# Edits to a helical minibinder against CRADD

The binder covered a mostly helical surface of its target, CASP2 and RIPK1 domain containing adaptor with death domain (CRADD). Hydrophobic side chains near the end of the target chain formed one part of this surface, and helices from earlier in the chain added a mix of nonpolar and charged groups.

Target sequence: MDARDKQVLRSLRLVLCSEVLVEGLIIQYLYQEGILTENHLQEIKSQATSHRKTMMLLDILPTRGPKAFQTFLDSLQEFPWVRDNLERKRKEMMAENPGRIIRLEEPNSLPRCKICCVQTIQERWLSSLL

Starting binder, 70 residues: SPYRLSKKEMKELLKRTKQIGKENPEDMKILKRIFNEDGQPVSDDDLIEFMLESMKQDIEDYFEEQLKNQ

All structures and changes in binding described here were computed, and none was checked by measurement.

In the starting complex, binder helix 1 lay against target W125, S128 and L129. Helix 2 ran along target K114, V118, I121 and W125, and helix 3 stretched from target H51 and R52 to R10 and L130. Each trial was made on the current lead, initially this starting design.

## Trial 1: F50M

Following F50M, the complex was predicted to be about equally stable. Methionine at this helix 3 position rested against target C17, H51 and M55, as phenylalanine had, suggesting that the aromatic ring was dispensable. The edit was not kept.

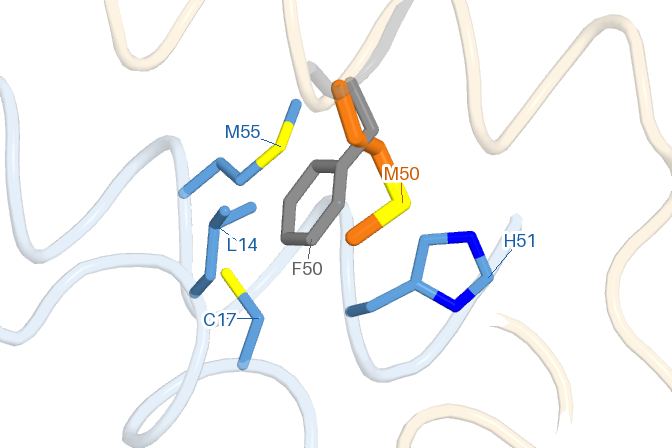
F50M, with the old side chain in gray, the new one in orange, and target L14, C17, H51 and M55 in blue. In every panel, a dashed line is a polar contact in that particular model; only those that persist from model to model count as bonds in the text.

## Trial 2: E49Y

The E49Y variant was modelled to bind about as well as the current lead. In helix 3, a salt bridge to target R52 gave way to tyrosine packing against the same arginine. One interaction may have made up for the other, and the lead was unchanged.

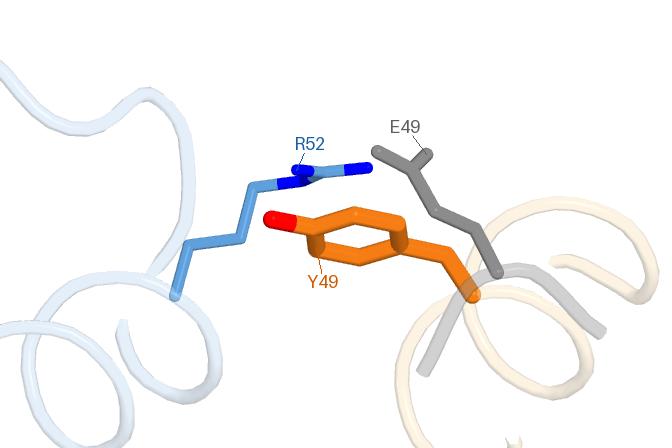
E49Y beside target R52.

## Trial 3: E37D

The predicted affinity of E37D seemed to match that of the current lead. The helix 2 glutamate had no consistent partner, whereas aspartate formed a salt bridge with target K114. Exposed ion pairs often yield little because water competes for both charges, which may have applied here. E37 was retained.

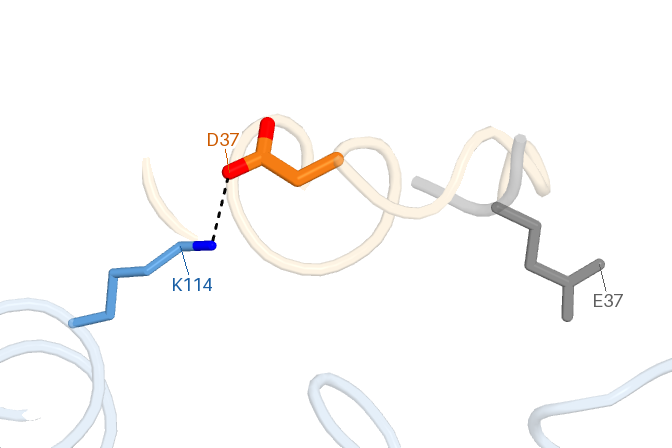
E37D near target K114, with the old binder laid onto the new pose.

## Trial 4: F50T

F50T versus the current lead: equivalent, by prediction. Threonine gave up target C17 and M55 but touched L14 and hydrogen-bonded to H51. Nearby, binder M51 reached target I121, and binder S54 lost a backbone hydrogen bond to target Q122. Position 50 apparently accepted even a small polar residue. The edit was not carried forward.

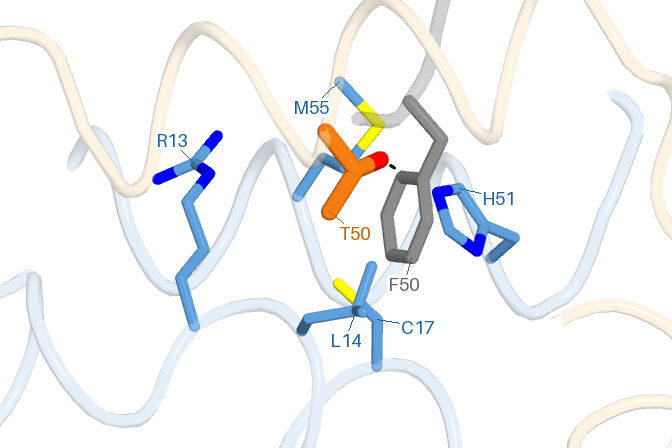
F50T among target R13, L14, C17, H51 and M55.

## Trial 5: M28S/M55Q

Per the model, M28S/M55Q probably impaired recognition of the target severely. Binder M28 in helix 2 had leaned on target W125, and binder M55 in helix 3 on W125, L126 and L129. The variant could not be placed reliably, so its contacts were unknown. Polar replacements plausibly weakened the hydrophobic cover around W125, though neither edit could be blamed alone. Both were dropped.

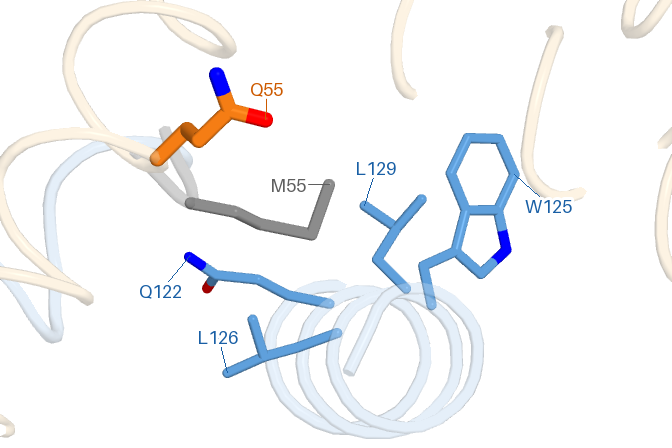
M55Q near target Q122, W125, L126 and L129, with the variant laid onto the earlier design's pose.

## Trial 6: I30D

Against the current lead, I30D was predicted to be an equally good binder. The helix 2 isoleucine had packed against target I121, while aspartate only grazed C117 and I121. This tolerance suggested a rim position where a charge could remain in water. The lead stood.

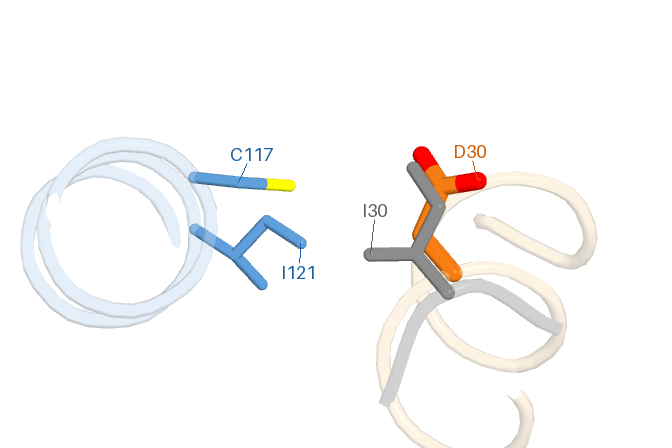
I30D beside target C117 and I121.

## Trial 7: L31P

Following L31P, the computed complex was less stable. Leucine had contacted target I121 and W125 from helix 2, and the variant gave no trustworthy binding arrangement. Proline lacks the backbone NH that a helix uses for hydrogen bonding, so it may have distorted the helix as well as removing packing. L31 stayed.

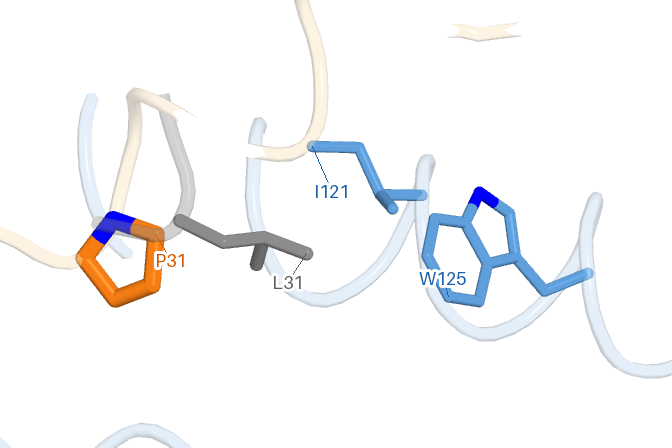
L31P near target I121 and W125, with the variant laid onto the earlier design's pose.

## Trial 8: D38A

The D38A variant was modelled to bind the target far better. The helix 2 aspartate had made no lasting contact, whereas alanine sat against target E19. Binder Q40, in the following loop, gained a hydrogen bond to the backbone of target S18 and packing with L21 and H51. Binder I34 lost target V118, and binder S54 lost its backbone hydrogen bond to target Q122.

Removing a negative charge near E19 probably relieved repulsion and let the loop settle against the target. This variant became the current lead.

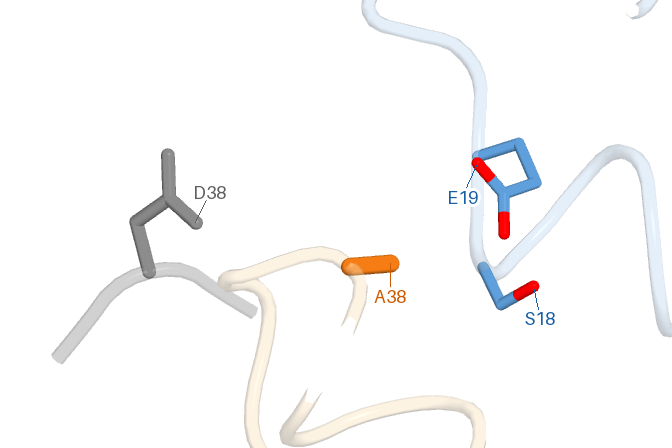
D38A beside target S18 and E19, with the old binder laid onto the new pose.

## Trial 9: G21I/P41M

The predicted affinity of G21I/P41M appeared far lower than that of the current lead. In helix 1, isoleucine pressed on target W125, which glycine had only brushed. Loop position 41 kept its backbone hydrogen bond to target H51. Some contacts formed elsewhere, but binder A38 lost target E19, and binder Q40 lost L21 and its backbone bond to H51. Crowding at W125 or loss of proline's rigidity could have been responsible. Neither edit was kept.

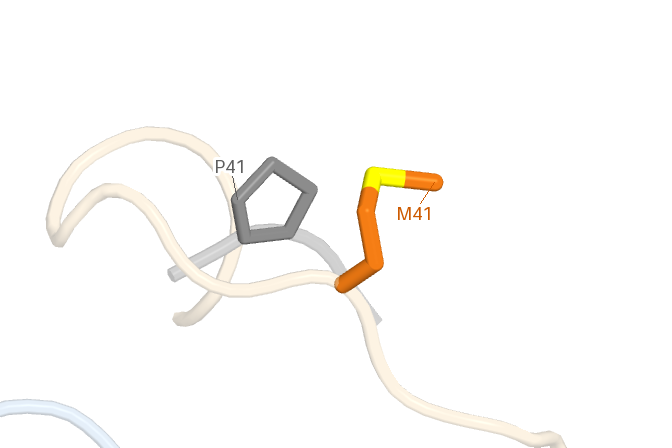
P41M, with no target residue close enough to be drawn.

## Trial 10: S54E

S54E versus the current lead: far weaker in the prediction. The helix 3 serine had touched target R13 and hydrogen-bonded to Q122. Glutamate gained a salt bridge with R13 but lost the bond to Q122. A long, charged side chain may have been too costly to fit where serine sat, even with a partner charge nearby. The edit was discarded.

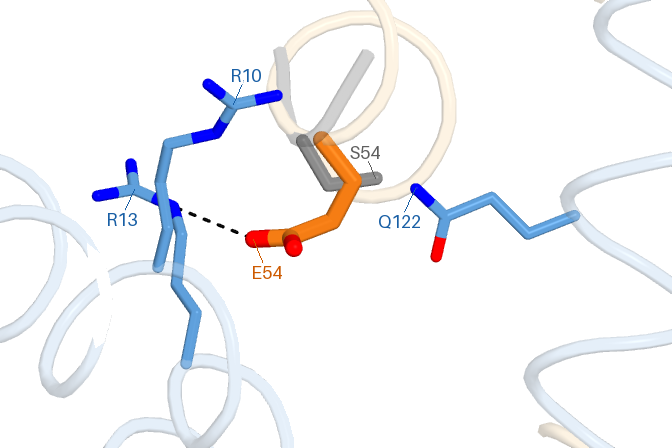
S54E among target R10, R13 and Q122.

## Trial 11: Q57K

According to the model, Q57K probably left recognition intact. Both side chains lay against target R10 from helix 3. Lysine's flexible chain may have preserved that packing while holding its charge away from the arginine. The lead did not change.

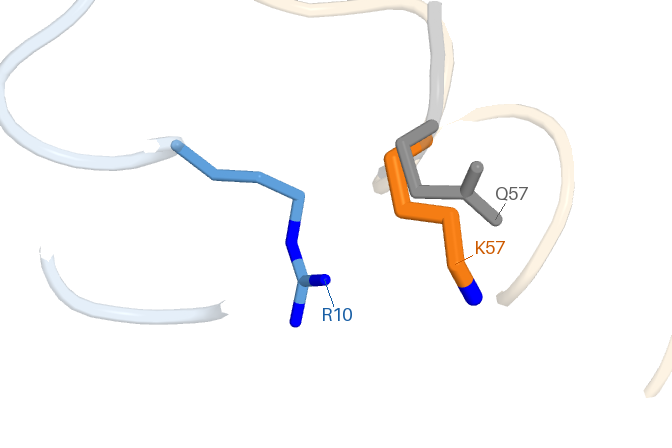
Q57K beside target R10.

## Trial 12: L13W/A38Y

Compared with the current lead, L13W/A38Y was expected to be much the weaker binder. Tryptophan in helix 1 made fuller contact with target L129, and tyrosine still touched target E19. However, binder R16 lost its packing with L129, binder Q40 lost its hold on target S18 and L21, and binder E37 came near the like charge of E19. Either larger residue might have displaced its neighbours. The pair was set aside.

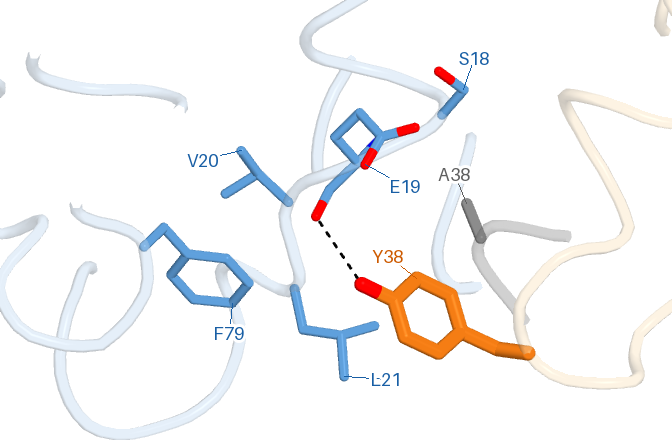
A38Y with target S18, E19, V20, L21 and F79, the old binder laid onto the new pose.

## Trial 13: M55F

Following M55F, the complex was predicted to be less stable. Phenylalanine kept the helix 3 methionine's contacts with target W125, L126 and L129 and added Q122, so the contacts alone did not explain the decline. A rigid ring may have fitted less comfortably than a flexible chain. Methionine was retained.

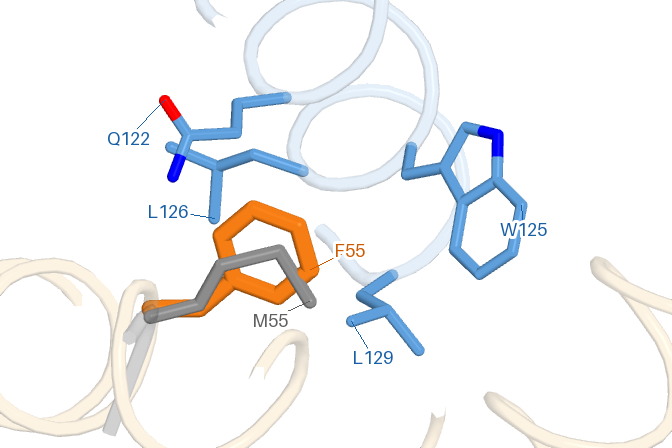
M55F among target Q122, W125, L126 and L129.

## Trial 14: Y62V

For Y62V, modelled binding came out about the same. Valine, late in helix 3, met target L130 just as tyrosine had, so a modest nonpolar side chain seemed sufficient there. The edit was not adopted.

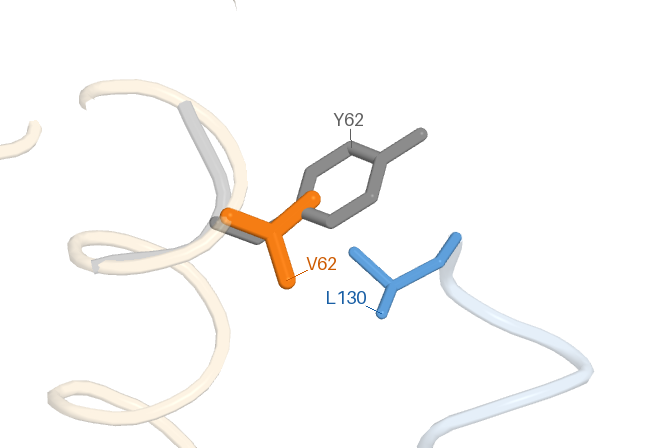
Y62V beside target L130.

## Trial 15: R16K/E37F

The computed affinity of R16K/E37F seemed far below that of the current lead. Arginine in helix 1 had packed against target L129 and hydrogen-bonded to its backbone, while lysine scarcely reached it. Phenylalanine in helix 2 found no stable partner. Binder I34 regained target V118, but binder A38 lost target E19 and binder Q40 lost its bond to target S18. With losses near both edits, the cause could not be assigned, and both were dropped.

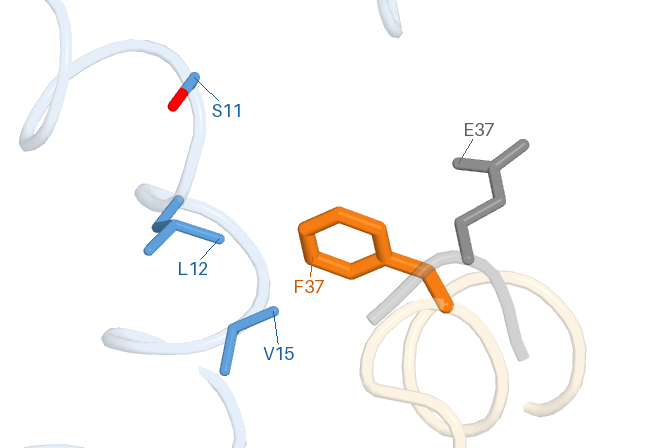
E37F with target S11, L12 and V15, the old binder laid onto the new pose.

## Trial 16: Q57F

Q57F versus the current lead: stronger, as computed. Phenylalanine in helix 3 lay against target R10, the same partner that glutamine had. An aromatic face can pair well with arginine's flat guanidinium group, which might explain why it helped where lysine had made no difference. Q57F joined D38A in the current lead.

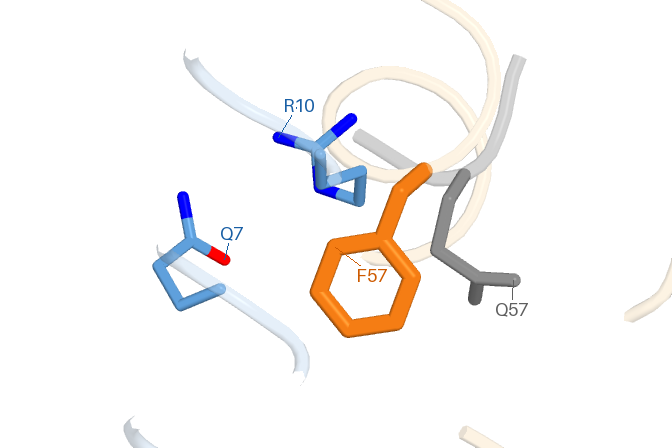
Q57F near target Q7 and R10.

## Trial 17: Q40R/F50L

Per the model, Q40R/F50L probably enhanced recognition. In the loop, arginine preserved glutamine's hydrogen bonds to the backbone of target C17, S18 and V20, and its packing shifted from L21 and H51 to E19 and L21. Leucine in helix 3 kept target H51 but released C17, R52 and M55. Elsewhere, binder S54 met target L14, and binder E53 gained a backbone hydrogen bond with target R13 while nearing the like charge of D59. Binder F35 and A38 lost target C17 and E19, respectively.

A positive charge near E19 was a plausible benefit, but neither edit was tried alone. Both entered the current lead.

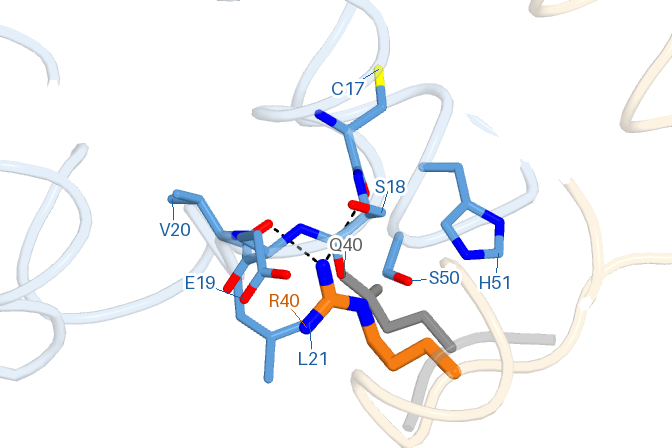
Q40R among target C17, S18, E19, V20, L21, S50 and H51.

## Trial 18: G21M/M55I

Relative to the current lead, G21M/M55I was predicted to be a far weaker binder. Methionine in helix 1 pressed against target W125, while isoleucine in helix 3 kept W125 and exchanged L126 for L129. Among other shifts, binder I48 lost W125 and binder S54 lost target L14. Bulk at position 21 or branching at 55 may have disturbed the fit around the tryptophan. Neither edit was carried forward.

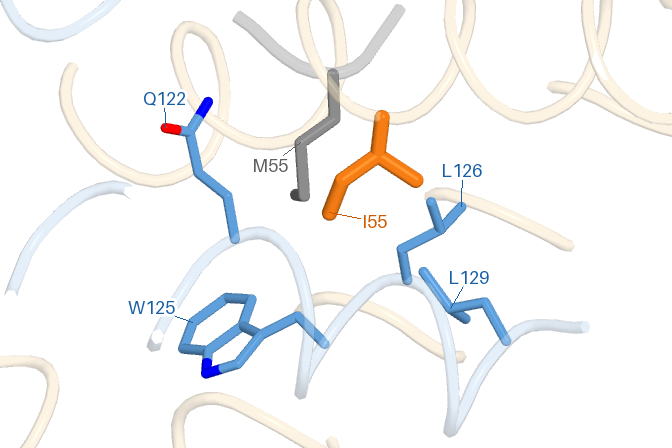
M55I among target Q122, W125, L126 and L129.

## Trial 19: D27S

Following D27S, the modelled complex was about as stable as before. Serine in helix 2 stayed against target I121 and W125 but lacked aspartate's salt bridge to R124 and hydrogen bond to W125. Binder F35 regained target C17. The lost polar contacts apparently contributed little on balance, and the lead was unchanged.

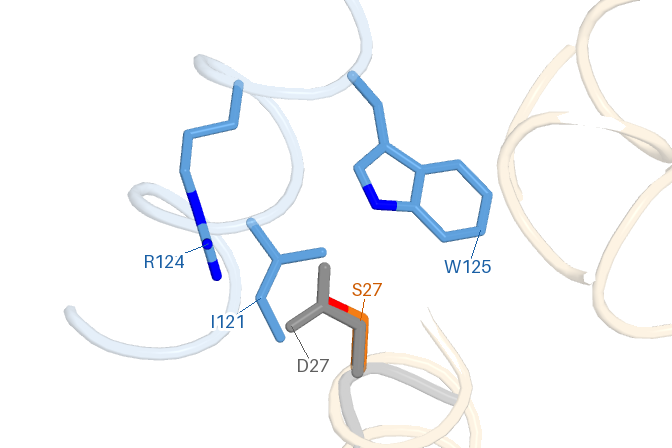
D27S beside target I121, R124 and W125.

## The final design

The best design carried D38A/Q40R/F50L/Q57F. It was predicted to bind far better than the starting design, and its interface was modelled with confidence.

Final sequence: SPYRLSKKEMKELLKRTKQIGKENPEDMKILKRIFNEAGRPVSDDDLIELMLESMKFDIEDYFEEQLKNQ

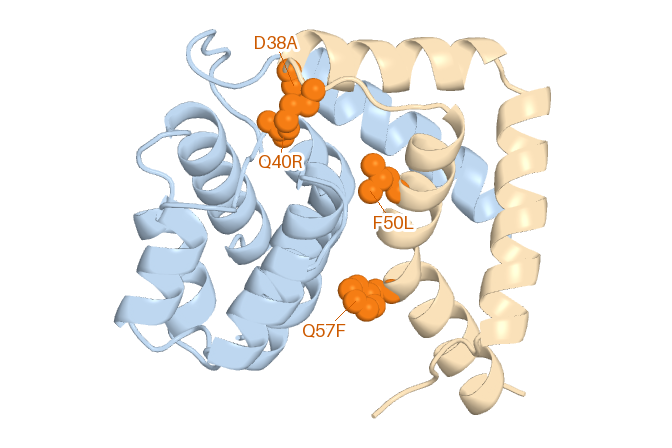
The whole final complex, with the target in pale blue, the binder in pale orange and the side chains that differ from the start as orange spheres.

## What this target wants from a binder

The predictions favored a closely fitted, largely nonpolar cover over target W125 and its neighbours I121, L126 and L129, supplied by binder T17, I20, M28, L31, I48, M51, M55 and I59. Methionine was preferred to phenylalanine at binder position 55, and leucine to proline at 31. Variants that enlarged G21, made M28 and M55 polar, or replaced R16 fared far worse, although all of that evidence came from paired edits.

Near target E19, the predictions favored small, uncharged alanine at binder position 38, the only single edit with a large gain. The best design also had a long hydrogen-bond donor at 40 reaching the target backbone, with arginine there favored jointly with leucine at 50. Along helix 3, an aromatic ring at 57 suited target R10, which also paired with binder D58 and D61, and serine at 54 was much preferred to glutamate.

Binder positions 27, 30, 37, 49, 50 and 62 tolerated the single edits tried. The predictions argued against an acid at 38 or 54, proline within helix 2 and extra bulk around target W125, and a new salt bridge was not by itself a sign of better predicted binding.